# Mutations in a nanobody designed against a Thraustochytriaceae UBC core domain-containing protein

Target, a UBC core domain-containing protein from Thraustochytriaceae: MANVIVPRSFKLLEELEQGEKGGGVPANHAGFISYGLNDSEDITLSYWNASIIGPQNTALGDRIYSLKIYCDESYPDHPPLVTFITKINMNGVDQNTGRCAKMPGWNRDCSIATCLCYLREQMVRASKLQQPPENSEY

Starting nanobody and first template, with both chains numbered sequentially: DVQLQESGGGLVQAGGSLRLSCAASGSLSSFLAVGWWRQAPGKEREFVARINKRGNTRLADSVKGRFTISIDSAENTLALQMNRLKPEDTAVYYCFAANSPVYWGQGTQVTVSS

Predicted starting complex, target first:
């Protein structure tokens, strides 16, 4: 009996379907996170766009953050490479490039949504930091 | 791709009112957030108002108490009610709908004369 291995493409196709339906996120993030492919014809499923609404009652509140995401050939063994397009002053985000540090505790059961939820949780901690002008971009 | 079309702009005297509308090719309730930005001549684009998917609203400080943002679910339209208009409100007003990516309309001109 052969072992069943969930291929990279199968996992990413499931994530695409969930992103299109607004699923894949816990209720406290539902309606504040969106993600999907950069190009619907990208058969490699490598390049993604995302948006996050900053947590309410924070300095980032109701700001819309655009992100780009890259999933390499070893995804989900490798985490996605996540980069903010919209400027943000937050621990773990390079202030010159918008590049995010790897999510702590990544494992192959995690997903793009996992990363985005993690980042939105970290935005609460950044609420005390002076933020760049709304909608400025790297 | 999502198509957004603004309407309701025009010329109005200071102290007057205008109501802007935005129609979308998709259901407005499906977006993460919908709202309005504006750009005055020679200035950077400026946030005006938004409603998120949960129904929470935010308005820029410069328009609080004067502008109201709403969605008519039955008509599938986003509206911006602008009262007590000032010459400083003169701008092109853009509708936006945020998913991944953010979509923008073509804009509608609002001109407030003294």
């Amino acid at each position: 009996m052969a072992n069943v291995i969930v291929p990279r493409s199968f996992k990413l196709l499931e994530e695409l379907e969930q992103g299109e339906k607004g699923g894949g996120v816990p209720a406290n993030h539902a309606g504040f996170i969106s993600y999907g492919l950069n190009d619907s014809e990208d058969i490699t499923l490598s390049y993604w766009n995302a948006s996050i609404i900053g947590p309410q009652n924070t300095a980032l509140g109701d700001r819309i953050y655009s992100l780009k995401i890259y999933c390499d050939e070893s995804y989900p063994d490798h985490p996605p490479l996540v980069t903010f397009i919209t400027k943000i002053n937050m621990n773990g985000v390079d202030q010159n490039t918008g590049r995010c540090a790897k999510m702590p505790g990544w494992n192959r059961d995690c997903s793009i949504a996992t990363c985005l939820c993690y980042l939105r949780e970290q935005m609460v901690r950044a609420s005390k930091l002076q933020q760049p002008p709304e909608n400025s971009e790297y | 791709d999502v198509q957004l079309q603004e309407s309701g702009g025009g010329l109005v005297q200071a102290g007057g009112s205008l109501r802007l509308s935005c129609a979308a090719s998709g259901s407005l309730s499906s977006f993460l957030a919908v709202g309005w930005w504006r750009q005055a001549p020679g200035k950077e684009r400026e946030f005006v108002a938004r409603i998120n998917k949960r129904g929470n609203t935010r308005l820029a400080d410069s328009v609080k108490g004067r502008f109201t943002i709403s969605i008519d679910s039955a008509e599938n339209t986003l509206a911006l009610q602008m009262n007590r208009l000032k010459p400083e409100d003169t701008a092109v007003y853009y509708c936006f709908a945020a998913n991944s990516p953010v979509y923008w309309g073509q804009g509608t001109q609002v001109t407030v004369s003294s």

All structures and binding effects described here are computational predictions, not measurements.

## Candidate 1: L32F + K53R

With L32F + K53R, predicted binding gets worse. In the template, CDR1 residue L32 rests against target G31, F32, I33, S34, S51 and I53, while K53 in CDR2 touches target G31. The candidate cannot be placed reliably on the target. A rigid aromatic ring may fit poorly where leucine sits, but the paired mutations cannot be separated. The template is kept.

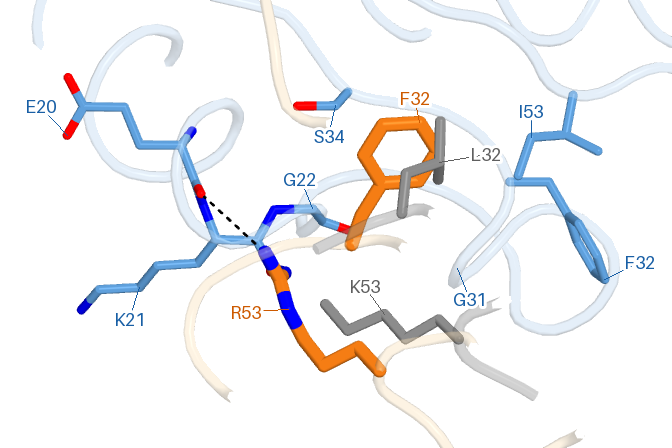
L32F + K53R near target G31, F32, S34 and I53, with old side chains in gray, new ones in orange and target residues in blue. Only one of the repeated predictions is pictured each time, with dashes for its possible hydrogen bonds; the text follows the consensus of the predictions, so the two can differ.

## Candidate 2: R50A

In the model, R50A appears to compromise binding. CDR2 residue R50 hydrogen-bonds to the backbone of target D62, lies against D62 and I64, and forms a salt bridge with target E134. Alanine has neither the reach nor the charge to serve this acidic patch, which probably explains why no dependable pose emerges. R50 stays.

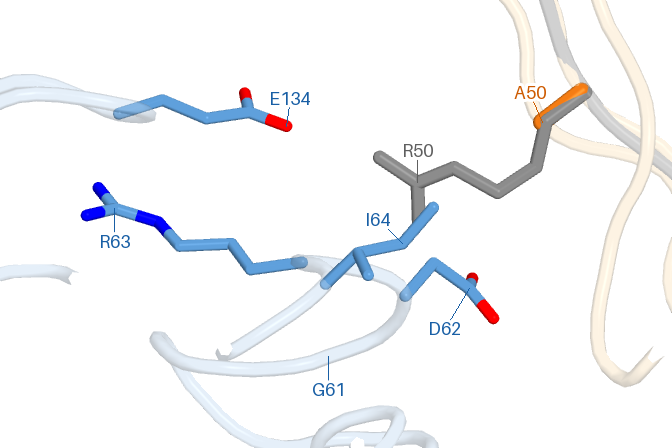
R50A laid onto the template's pose, beside target D62, I64 and E134.

## Candidate 3: A33V + F96W

A33V + F96W pushes predicted binding downward. The binder's A33 only grazes target I53 and I64, and its F96 leans on I64. Both mutations add bulk near the same target isoleucine, so crowding is plausible, although the resulting pose is too uncertain to show it. Neither is retained.

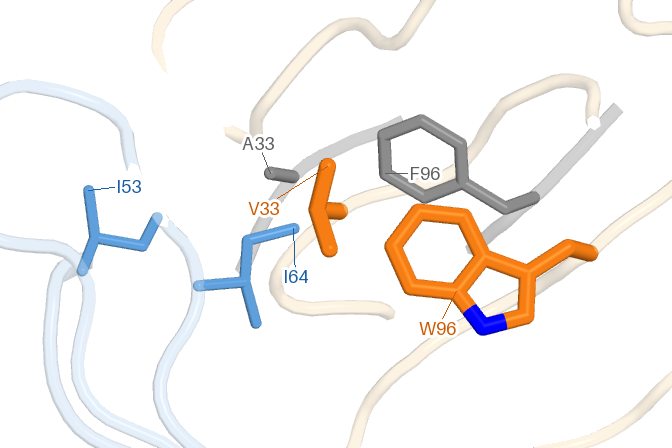
A33V + F96W next to target I53 and I64.

## Candidate 4: N99S + P101R

When it comes to N99S + P101R, predicted binding gets much better. In CDR3, S99 preserves the backbone hydrogen bond that N99 makes to target S51. Whereas P101 has no steady contact, R101 hydrogen-bonds to the backbone of target L37 and N38 and lies along N38. Between them, the binder's S100 gains a backbone-to-backbone bond with target A50, while giving up its packing there and its bond to target G36.

Arginine is well suited to reaching exposed carbonyls, and removing proline may let the loop settle differently, but neither mutation is tested alone. This candidate becomes the template.

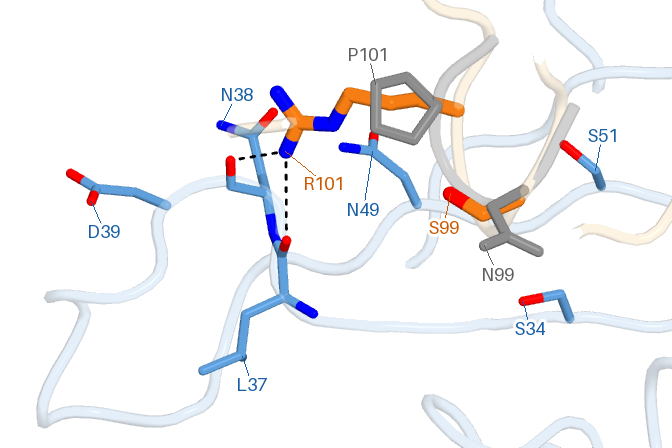
N99S + P101R with target L37, N38, N49 and S51.

## Candidate 5: L32R

L32R appears to compromise predicted binding severely, leaving no trustworthy pose. The leucine it replaces covers a partly hydrophobic surface that includes target F32, I33 and I53. A long, charged side chain would probably be costly to bury there. The template keeps L32.

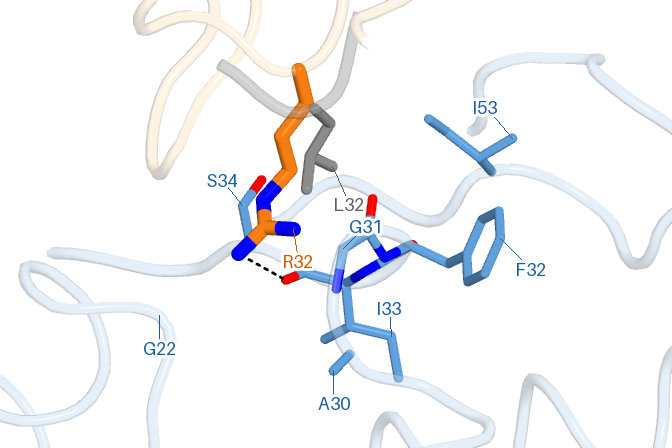
L32R among target G31, F32, I33, S34 and I53.

## Candidate 6: N56S + A98Q + S100A

N56S + A98Q + S100A moves predicted binding upward. The binder's N56 merely brushes target Q56, whereas S56 hydrogen-bonds to target D62. Q98 keeps the alanine's contact with target I64 and adds hydrogen bonds to target S51 and S66, as suits a long side chain with an amide tip. A100 retains backbone bonds to target S34 and A50, though not S51.

Elsewhere, the binder's R101 gains contact with target N49 but loses its bond to L37, and its L32 slips off target G31. The new polar contacts plausibly outweigh these losses, though the credit is shared. All three mutations enter the template.

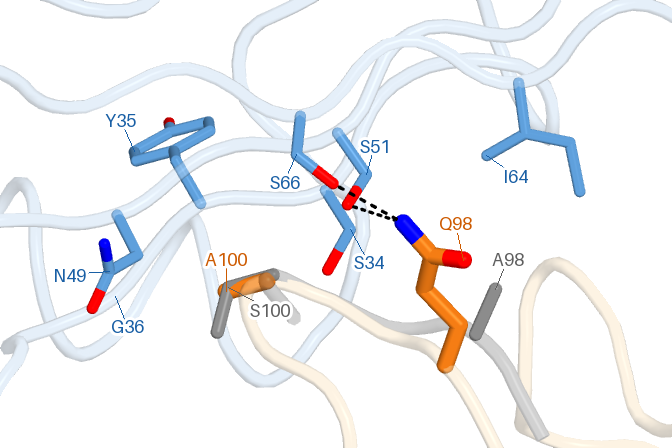
A98Q and S100A with target S34, Y35, S51, I64 and S66.

## Candidate 7: R58N + Q98T + R101S

For R58N + Q98T + R101S, predicted binding gets much worse. The binder's R58 now forms a salt bridge with target E134 and bonds to the backbone of target G61, while Q98 reaches target S51 and S66, and R101 reaches target N38. Each replacement is shorter and may fall short of these partners. With the pose unresolved, no single cause can be assigned, and the template stands.

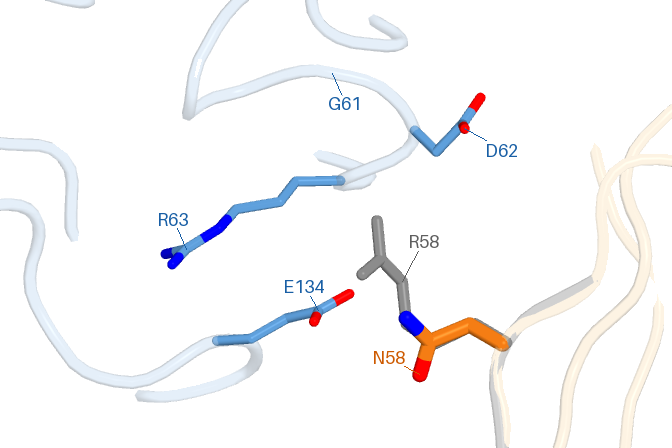
R58N laid onto the template's pose, near target G61, D62 and E134.

## Candidate 8: R58Y + S99N

By the model's estimate, R58Y + S99N weakens binding sharply. The nanobody shifts, and Y58 lies against target A30 and G31 instead of pairing with E134. N99 loses the backbone bond to target S51 and only skims N49. The binder also loses the S56 bond to target D62, the Q98 contact with target I64 and the A100 bond to target A50. Since N99 is compatible with the starting pose, the missing salt bridge is the likelier trigger, though this is not isolated. The candidate is dropped.

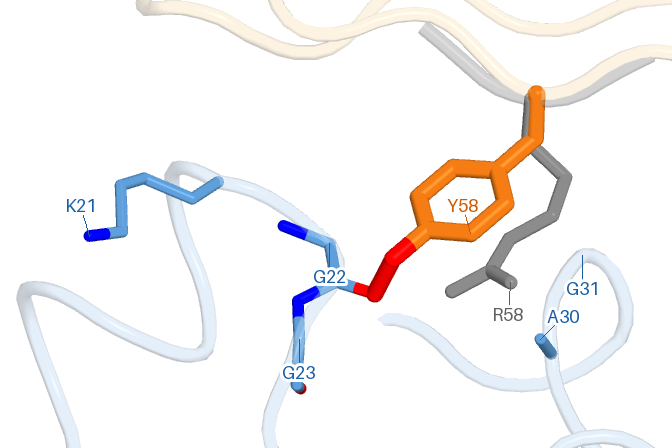
R58Y near target A30 and G31, with the old binder laid onto the new pose.

## Candidate 9: R58V

R58V drives predicted binding steeply downward, and no reliable pose is found. Valine can neither pair with target E134 nor donate a side-chain hydrogen bond to target G61. Here the loss of arginine is sufficient by itself, which suggests that it also contributes in candidates 7 and 8. R58 remains.

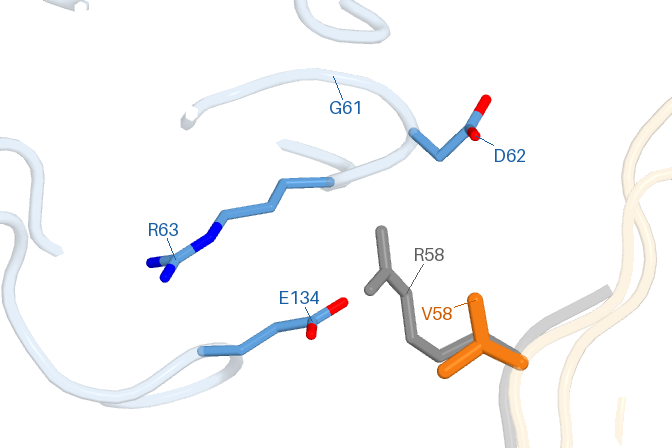
R58V laid onto the template's pose, facing target G61, D62 and E134.

## Candidate 10: R50V + N52M + A100Y

With R50V + N52M + A100Y, predicted binding gets far worse. In the template, R50 engages target D62, I64, E134 and N135, N52 hydrogen-bonds to target D62, and A100 lies by target Y35 and N49. The candidate's placement is uncertain. Removing R50 is a reasonable suspect given candidate 2, but the other mutations may contribute. None is carried forward.

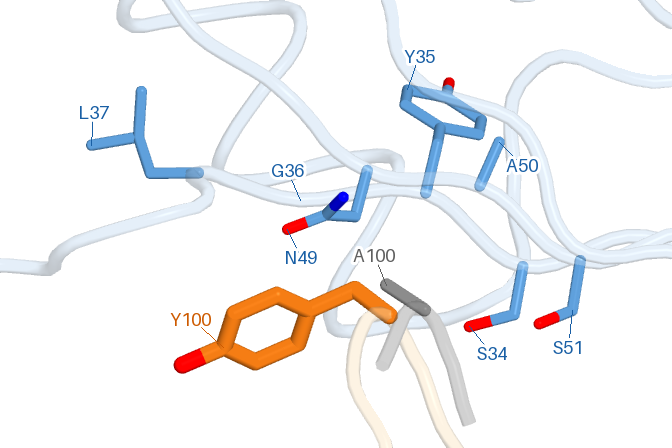
A100Y laid onto the template's pose, beside target S34, Y35, N49 and A50.

## Candidate 11: K53R + S99T + A100M

In the calculation, K53R + S99T + A100M appears to impair binding greatly. R53 sits more firmly against target G31 than the lysine does, and T99 keeps the backbone bond to target S51. M100 spreads over target S34, Y35, N49 and A50 but loses the backbone pairing with A50. The binder's R101 trades its contact with target N49 for a bond to L37. These modest changes do not explain so large a decline. The template is unchanged.

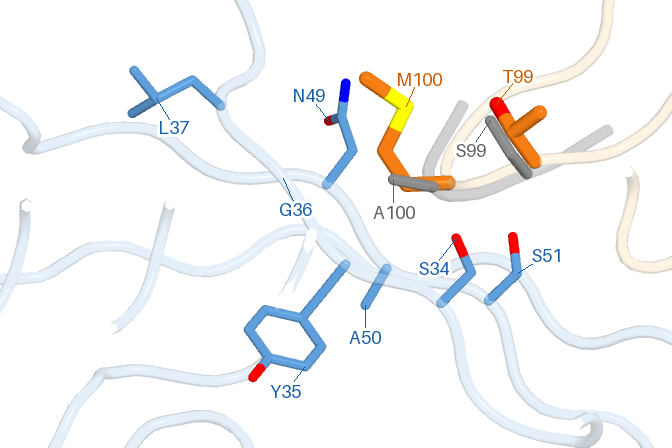
S99T and A100M with target S34, Y35, N49, A50 and S51.

## Candidate 12: R50I

R50I sends predicted binding far downward. Isoleucine makes only glancing contact with target I64 and loses the arginine's polar links to target D62, E134 and N135. The pose shifts, also parting the binder's N52 from target D62 and its R101 from target N49. Hydrophobic bulk thus seems no substitute for a long, positively charged hydrogen-bond donor, and R50 is kept.

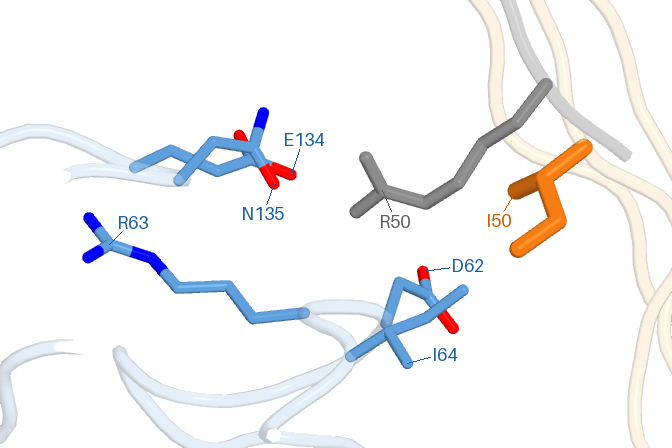
R50I with target D62, I64, E134 and N135.

## Candidate 13: N52L

As for N52L, predicted binding gets better. This CDR2 position gives up a hydrogen bond to target D62, and the leucine instead nestles against target I53, D62 and I64. Covering the isoleucines is probably worth more than the lost bond, particularly as the binder's R50 and S56 still engage D62. N52L joins the template.

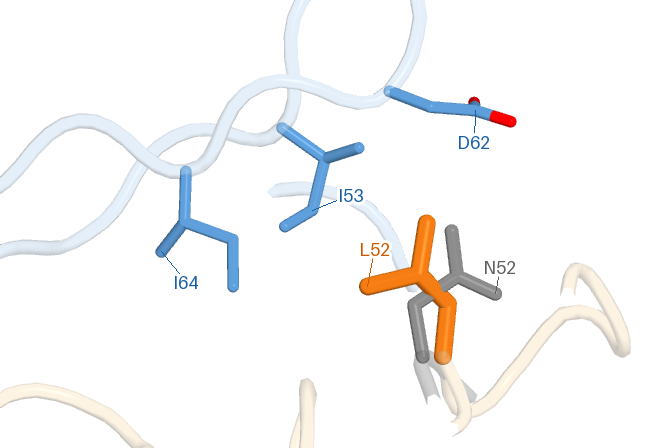
N52L against target I53, D62 and I64.

## Candidate 14: Q98L + S99G

According to the model, Q98L + S99G reduces binding. L98 touches target S51 and I64 but cannot reproduce the glutamine's hydrogen bonds to target S51 and S66. G99 keeps the backbone bond to S51, while the binder's L52 loses contact with target I64. The missing polar bonds are a likely cause, although glycine may also loosen the loop. Neither mutation is adopted.

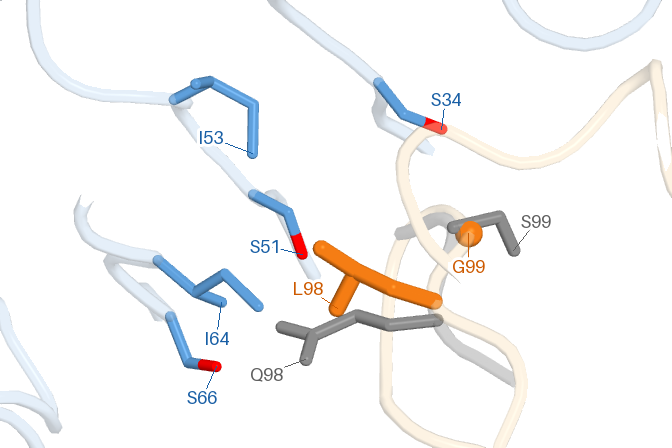
Q98L + S99G with target S51, I53, I64 and S66.

## Candidate 15: A100Y

A100Y leaves predicted binding about where it is. The alanine contacts target Y35, whereas tyrosine extends over target S34, Y35, G36 and N49. The backbone bond to target S34 persists, and that to S51 gives way to one with A50. Meanwhile, the binder's R101 loses contact with target N49, so gains and losses may cancel. This tolerance suggests that A100Y is not the main cause of the decline in candidate 10. The template keeps A100.

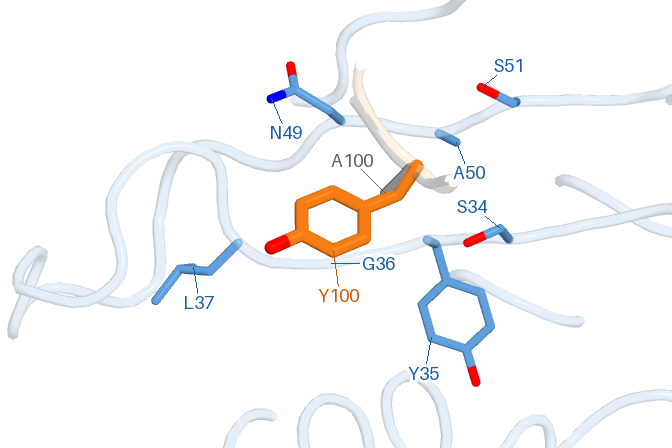
A100Y with target S34, Y35, G36, N49 and A50.

## Candidate 16: L32K + R58K

With L32K + R58K, predicted binding gets much worse, and the complex cannot be modelled with confidence. K32 introduces a charge where leucine covers target F32, I33 and I53, echoing L32R. K58 keeps the positive charge that faces target E134 but lacks arginine's broad guanidinium group. Whether lysine alone would serve at position 58 remains open. The template is retained.

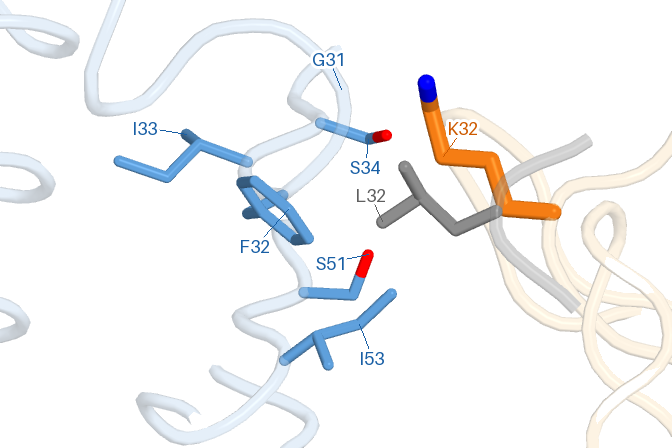
L32K among target G31, F32, I33, S34 and I53.

## The final design and what the target favors

The best design is candidate 13, which carries N52L + N56S + A98Q + N99S + S100A + P101R. Its interface is modelled with confidence, and it is predicted to bind far better than the starting nanobody.

Final sequence: DVQLQESGGGLVQAGGSLRLSCAASGSLSSFLAVGWWRQAPGKEREFVARILKRGSTRLADSVKGRFTISIDSAENTLALQMNRLKPEDTAVYYCFAQSARVYWGQGTQVTVSS

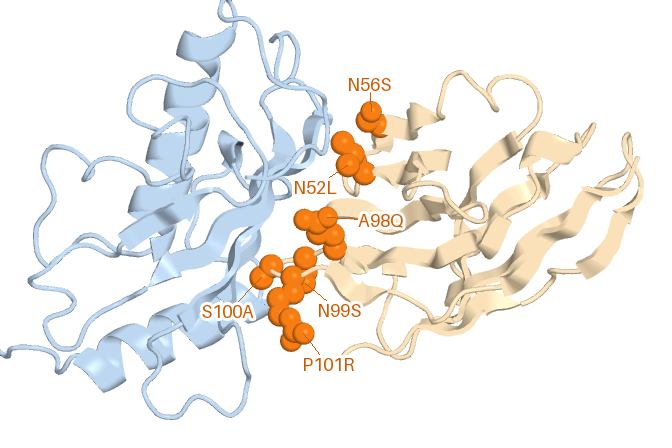
The final complex, with the target in pale blue, the binder in pale orange and side chains that differ from the start as orange spheres.

The predictions favor leucines at binder positions 32 and 52, covering the target surface around F32, I33, I53 and I64. Beside this surface, they favor arginines at binder positions 50 and 58, which in the final design engage the backbone of target D62 and the side chain of E134, respectively. Every candidate that replaces L32, R50 or R58 fares worse.

In CDR3, the predictions favor a glutamine at 98 that can reach target S51 and S66, backbone bonds from 99 and 100 to target S51 and S34, and an arginine at 101 extending to target N38. These residues, like the binder's S56 beside target D62, are supported only as parts of combined mutations. Position 100 accepts alanine or tyrosine about equally.

The changes to avoid are a positive charge at binder position 32, an uncharged side chain at 50 or 58 and, less certainly, a nonpolar residue at 98 or added bulk at 33 and 96 together.